# Fitting a minibinder to an ABM domain

The surface covered by this binder combined a helical stretch, several strands and a proline-rich loop, with hydrophobic side chains flanked by charged and polar ones. It belonged to our target, an ABM domain-containing protein from Ktedonobacterales.

Target sequence: MNITKVQYTVRAEYAAQNKANIDRVVSELRALQRTDLQYSVFVQDDGKTFIHLPRFASKEAEEVFSSLESFKTFVSELQASQPEVPPQAVHLSIVASTNDMLS

The 92-residue starting binder: NNPPSFFEIAFLLRWYLAMVTKMAKKGKPDYKAAKKAKDAAQNALKEGGFDEAADLVEEIHQMFLKGAPYKKVKAMADKIIATFEKGMKAMQ

Structure prediction before any mutation:
Amino acid sequence: MNITKVQYTVRAEYAAQNKANIDRVVSELRALQRTDLQYSVFVQDDGKTFIHLPRFASKEAEEVFSSLESFKTFVSELQASQPEVPPQAVHLSIVASTNDMLS
Amino acid sequence: NNPPSFFEIAFLLRWYLAMVTKMAKKGKPDYKAAKKAKDAAQNALKEGGFDEAADLVEEIHQMFLKGAPYKKVKAMADKIIATFEKGMKAMQ
Repeated sequence: MNITKVQYTVRAEYAAQNKANIDRVVSELRALQRTDLQYSVFVQDDGKTFIHLPRFASKEAEEVFSSLESFKTFVSELQASQPEVPPQAVHLSIVASTNDMLS
Repeated sequence: NNPPSFFEIAFLLRWYLAMVTKMAKKGKPDYKAAKKAKDAAQNALKEGGFDEAADLVEEIHQMFLKGAPYKKVKAMADKIIATFEKGMKAMQ
């Protein structure tokens, strides 16, 4: 099971735009009506440190997400915003879950 | 060691390619930032089994270091993305 946390810290003035771009990704994903992926994005109490936690049940689901135009735009604009801390990825293994979709 | 997901690879690769393409267009490179992003993207590609794309990342980075024109850097970035996308389909 491929679980990756991606974390970065944006400049405070970019936080609202970053949330808007993430909303567009989520909207595009919802329009696909897939049941083989989950995608949650969190912001820490500082209002500017974002954590992305996608979960995929298949390589096809990974490709679908990776190919979204809204995802491509999100990454390009994030790079242009010059975040305070650049994106870093950490690989995770599932210890336990109540959600059987991805187990 | 778990291999990276296509999501992780795409994030790091698009991040790097956007960076060097922008730097080539503006003519004000940040070599330290570009090297860090290059290494992250290239390592993720290699660990994911995308050796052809990883080789092209080395090539675009050398183009960037030599001050290649924006049009050439952009074309190579597009080629790398196409190569990565072809690799994803082959691994399904």

The binder met this surface mainly through its first helix, with help from its fourth. Each mutant was compared with the incumbent, the best design so far, which gave way only to a better one. All structures and outcomes here were computed predictions, and none was tested by experiment.

## 1. Binder position 1

We began with N to Q at position 1, a terminal residue with no lasting target contact. The mutant showed about the same predicted affinity as the incumbent. Glutamine found no steady partner either, which probably explained the tie.

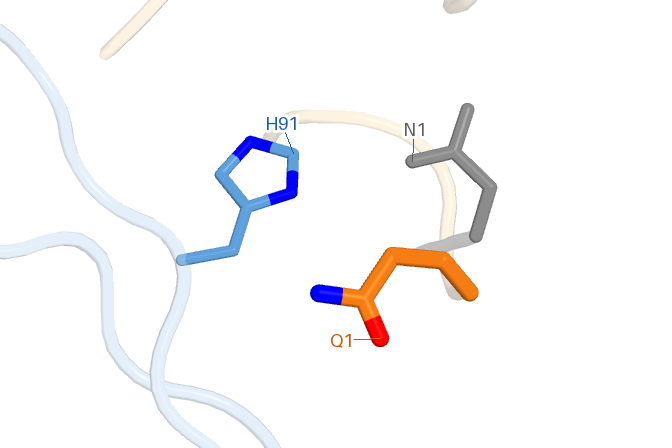
N to Q at position 1, with the old side chain gray, the new one orange and target H91 blue. Here and below, any dashes link polar atoms that lie close in one sampled model; some don't hold up in repeat predictions, and the text doesn't count them.

## 2. Binder position 7

F to Y at position 7 altered a first-helix ring nestled among target V6, P54, F56, F65 and F71. The model left the interface about as strong as before. Tyrosine kept those neighbours and added target Y39, suggesting room for a hydroxyl, although binder F11 lost target Y8.

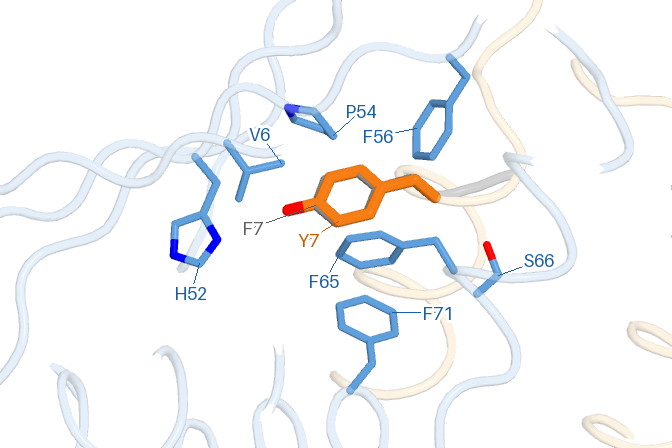
F to Y at position 7, with target V6, P54, F56, F65 and F71.

## 3. Binder position 85

In the fourth helix, E to W at position 85 replaced the salt-bridge partner of target K72. So edited, the binder was predicted to bind less strongly. Tryptophan rested against target S67, apparently a poor exchange for the charge pair.

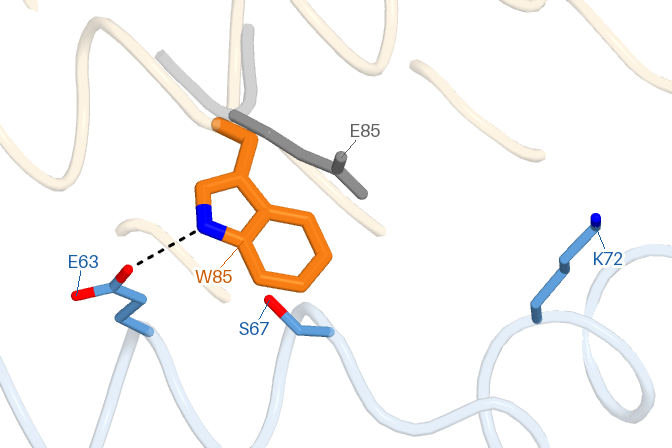
E to W at position 85, with target E63, S67 and K72.

## 4. Binder positions 5 and 8

S to K at position 5 came with E to T at position 8. The loop serine had only grazed the target, while the helical glutamate hydrogen-bonded to target T4 and H91 and touched A89. The computed verdict was a greatly impaired binder. Lysine reached target H91, but threonine held only T4. Shortening the glutamate may have mattered, though neither substitution was tested alone.

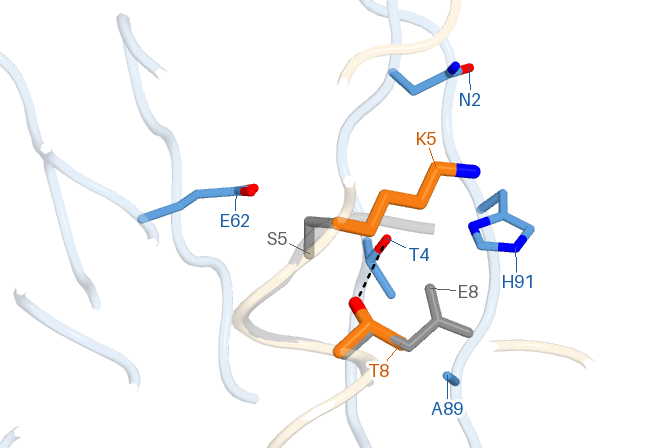
S to K at position 5 and E to T at position 8, with target T4, A89 and H91.

## 5. Binder position 6

F to I at position 6 replaced a first-helix ring lying across target K59, E62 and E63. Predicted affinity fell after the substitution. Isoleucine retained only E62, and the backbones of binder residues 6 and 7 lost their hydrogen bonds to target S66. A broad ring probably covered the carbon stems of those charged residues better.

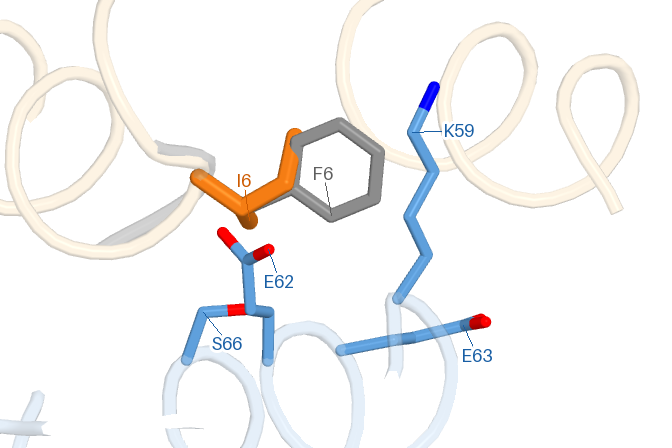
F to I at position 6, with target K59, E62, E63 and S66.

## 6. Binder position 15

Further along that helix, W to S at position 15 changed a residue touching target L78, Q79, P83, P86 and P87. The model said this weakened the interface. Serine only brushed the target, presumably too small to cover the prolines, which pair well with aromatic rings.

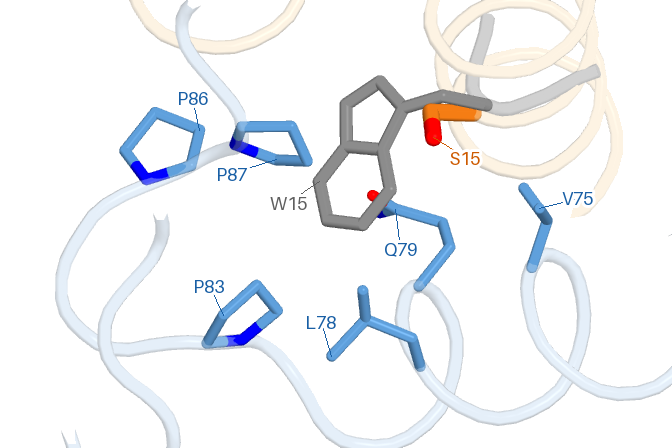
W to S at position 15, with target L78, Q79, P83, P86 and P87.

## 7. Binder position 2

N to D at position 2 put a charge on a loop residue whose backbone hydrogen-bonded to target H91. This mutant was expected to bind about as strongly as the incumbent. Aspartate bonded to target N2 instead, seemingly trading one peripheral contact for another.

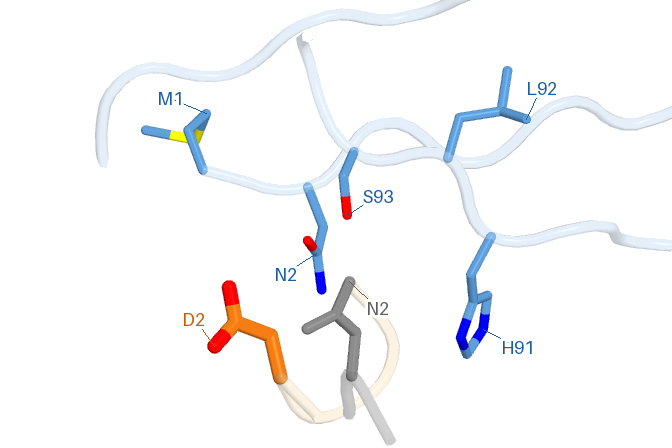
N to D at position 2, with target N2 and H91.

## 8. Binder position 11

F to Y at position 11 added a hydroxyl to a first-helix ring surrounded by target V6, Y8, F71, F74, V75, L78 and P87. The prediction was a much poorer binder. Tyrosine lost target Y8, V75 and L78, and this greasy pocket likely offered little compensation for burying a polar group.

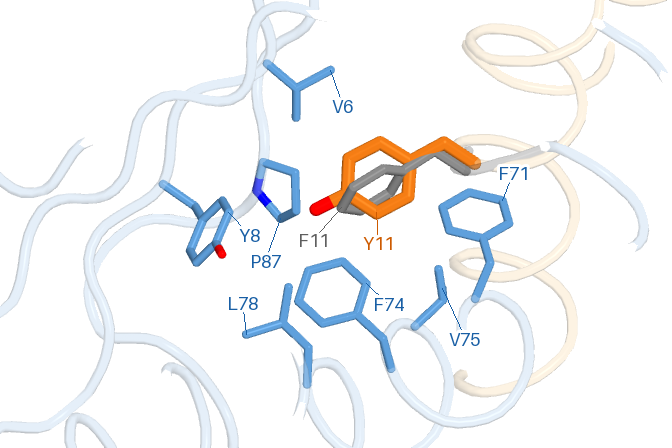
F to Y at position 11, with target Y8, F71, F74, V75 and L78.

## 9. Binder positions 7 and 12

F to K at position 7 removed the ring beside target F56 and F65, while L to F at position 12 enlarged a residue skimming target P87. Together they lowered predicted affinity. Lysine lost target V6 and the backbone bond to S66, and the new phenylalanine met target P87 and A89. A charge among hydrophobic residues was the likelier cause, but was not isolated.

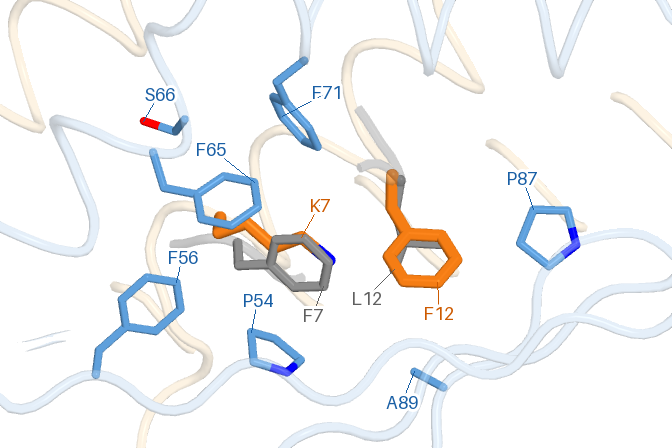
F to K at position 7 and L to F at position 12, with target F56, F65, P87 and A89.

## 10. Binder positions 11 and 92

F to W at position 11 enlarged the pocket ring, and Q to K at position 92 changed the terminal residue touching target E60 and E63. The modelled interface held roughly its strength. Tryptophan traded target V75 and L78 for H52, while lysine formed a salt bridge with target E63. The pocket seemed to accept a larger, mostly nonpolar ring, though the lysine could have masked a cost.

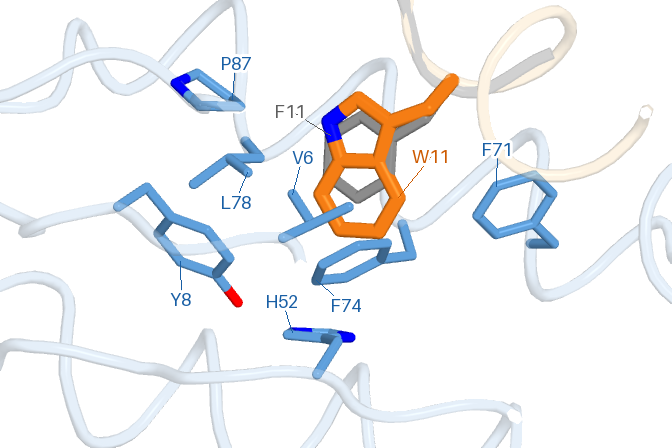
F to W at position 11, with target V6, Y8, H52, F71 and F74.

## 11. Binder position 6

F to H at position 6 offered a different ring to target K59, E62 and E63. With this substitution, weaker binding was predicted. Like isoleucine, histidine kept only E62, and both backbone bonds to target S66 disappeared. Phenylalanine's size and hydrophobic face apparently mattered beyond aromaticity alone.

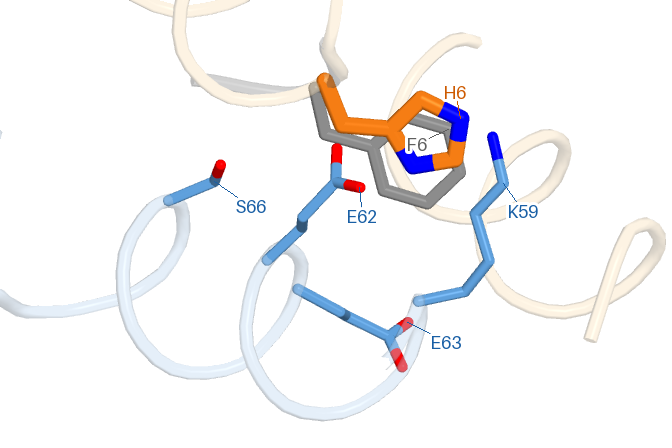
F to H at position 6, with target K59, E62, E63 and S66.

## 12. Binder position 88

M to L at position 88 changed a fourth-helix residue lying against target E63 and S66. The computed verdict was a severely impaired binder. Leucine kept E63 but lost S66, as did the backbones of binder F6 and F7. Flexible, unbranched methionine perhaps let both helices settle around that serine.

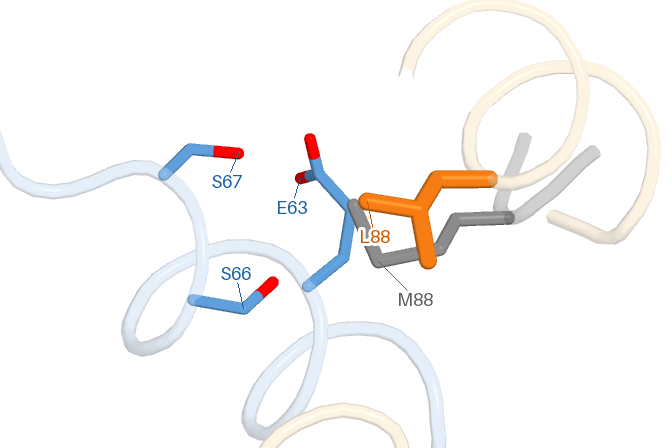
M to L at position 88, with target E63, S66 and S67.

## 13. Binder position 11

F to H at position 11 returned us to the pocket spanning target V6, F74 and L78. The mutant showed a large loss in predicted affinity. Histidine touched only target F71, V75 and P87, and was probably too small and polar for the space.

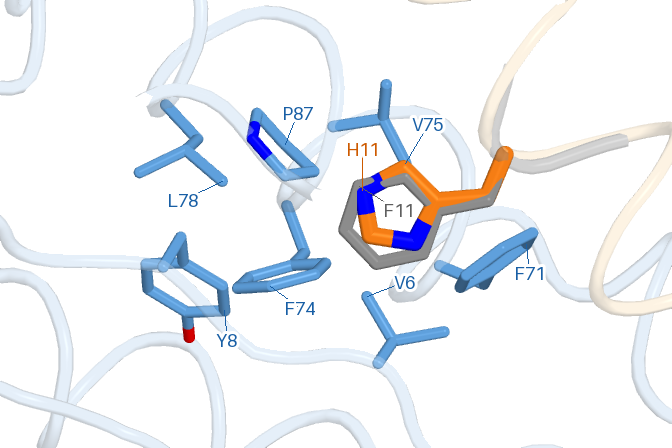
F to H at position 11, with target V6, F71, F74, V75, L78 and P87.

## 14. Binder position 22

K to N at position 22 shortened a first-helix residue that scarcely reached target Q79 and A80. The model said this strengthened the interface, and the mutant became the incumbent. Asparagine hydrogen-bonded to Q79, a pairing of amides that plausibly explained the gain.

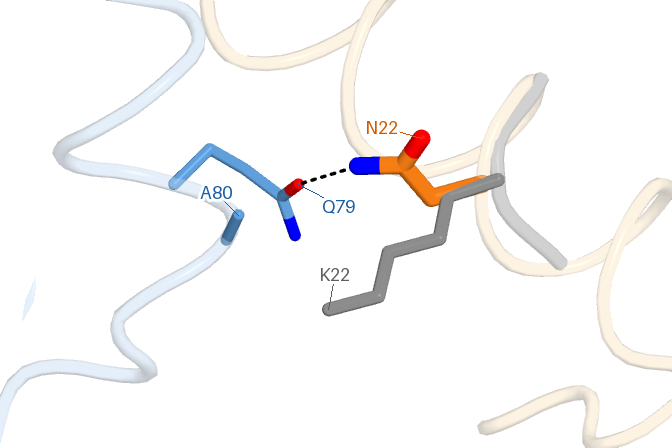
K to N at position 22, with target Q79 and A80.

## 15. Binder positions 6 and 11

On that new background, F to M at position 6 and F to Y at position 11 changed the rings over target K59, E62 and E63 and in the F74 pocket. The mutant was expected to bind far less strongly. Methionine kept only target E62, and tyrosine again lost target V75 and L78. Tyrosine's earlier showing made it a suspect, leaving methionine's share uncertain.

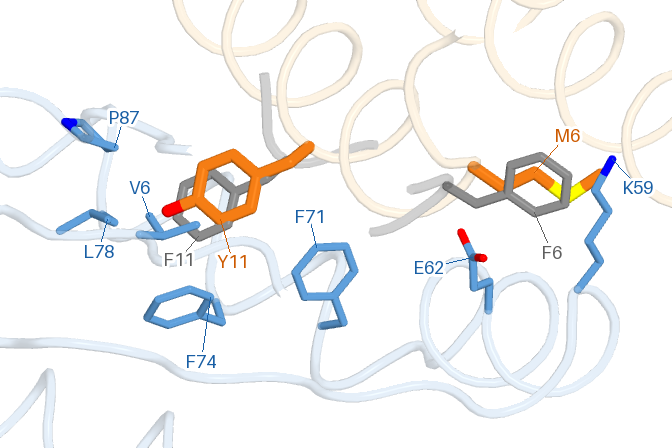
F to M at position 6 and F to Y at position 11, with target K59, E62, F74 and L78.

## 16. Binder position 6

F to I at position 6 recurred, now alongside binder N22, again removing the ring over target K59, E62 and E63. The prediction was a greatly impaired binder relative to the incumbent. Isoleucine held only E62, and binder M88 lost target S66. The added bond at position 22 apparently could not make up for the ring.

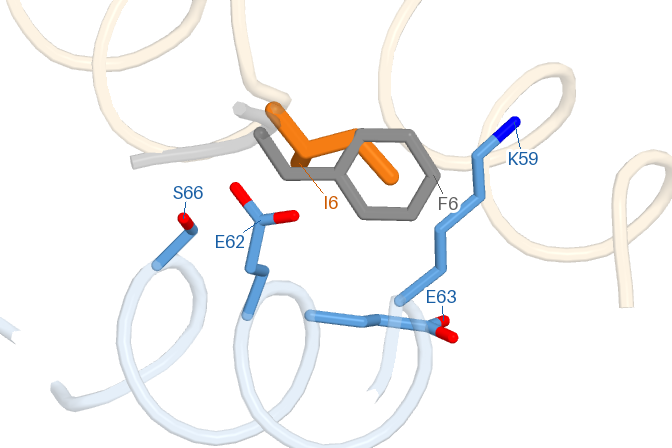
F to I at position 6, with target K59, E62, E63 and S66.

## 17. Binder positions 15 and 91

W to Y at position 15 changed the ring on the target's prolines, and M to K at position 91 changed a fourth-helix residue without steady target contact. Predicted affinity rose, and both substitutions joined the incumbent. Tyrosine kept all of tryptophan's partners, while lysine merely grazed target K59. Elsewhere, binder F7 gained target Y39 and binder L12 gained target P87. These small shifts did not clearly explain the gain or assign it to either substitution.

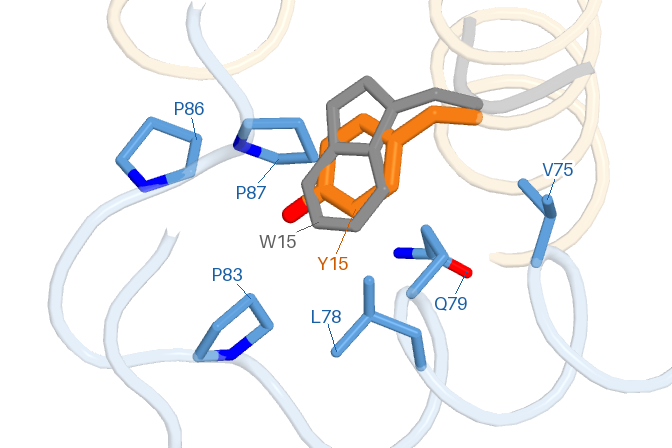
W to Y at position 15, with target L78, Q79, P83, P86 and P87.

## 18. Binder position 14

R to Y at position 14 replaced a first-helix arginine touching target V75 and the similarly charged K72. The modelled interface grew stronger, making this mutant the incumbent. Tyrosine kept both neighbours, added target F71 and hydrogen-bonded to the backbone of target S66. Relief of repulsion and better packing probably both contributed.

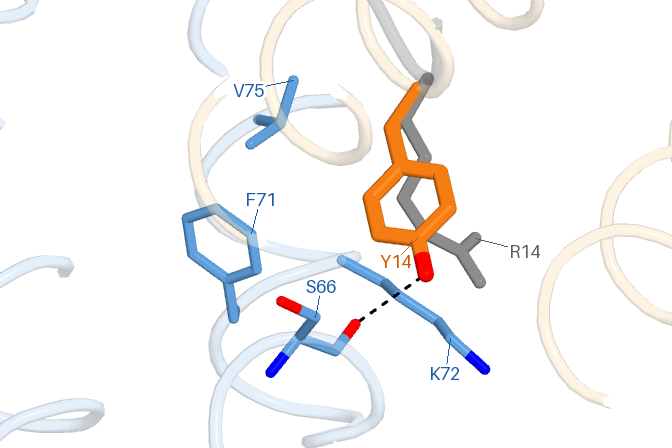
R to Y at position 14, with target S66, F71, K72 and V75.

## 19. Binder position 10

A to R at position 10 enlarged a small first-helix residue resting on target S66. So changed, the binder was predicted to bind less strongly. Arginine additionally reached target F71, but binder F6 and F7 lost their backbone bonds to S66, suggesting that its bulk disturbed the fit.

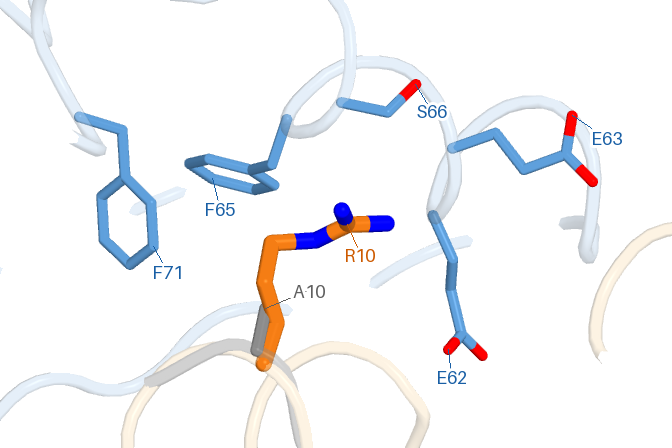
A to R at position 10, with target E62, E63, S66 and F71.

## What the predictions favored

The best design was mutant 18, predicted to be far better than the start. It carried K to N at position 22, W to Y at position 15, M to K at position 91 and R to Y at position 14.

Final sequence: NNPPSFFEIAFLLYYYLAMVTNMAKKGKPDYKAAKKAKDAAQNALKEGGFDEAADLVEEIHQMFLKGAPYKKVKAMADKIIATFEKGMKAKQ

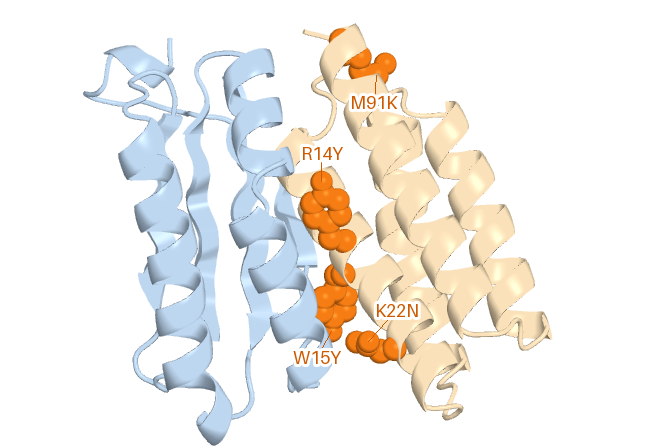
The final complex, with the target pale blue, the binder pale orange and side chains differing from the start as orange spheres.

The predictions favored a first helix rich in aromatic rings. Binder position 6 did best with phenylalanine across target K59, E62 and E63, while position 7 accepted phenylalanine or tyrosine. Position 11 called for a large hydrophobic ring, phenylalanine or possibly tryptophan, and position 15 for tyrosine or tryptophan over the target's prolines. At position 14, tyrosine outperformed a positive charge beside target K72.

Around that core, the favored design paired binder E8 with target H91, binder N22 with target Q79, and binder E85 with target K72. It also kept small A10 and flexible M88 against target S66. Conservative changes at the binder's first two positions mattered little.

The predictions argued against tyrosine or histidine at position 11, replacing the ring at 6, shrinking 15 to serine, giving up the salt bridge at 85 and, less certainly, lysine at 7. They also disfavored bulk at 10 and branching at 88, both of which came with the loss of the binder's backbone hydrogen bonds to target S66.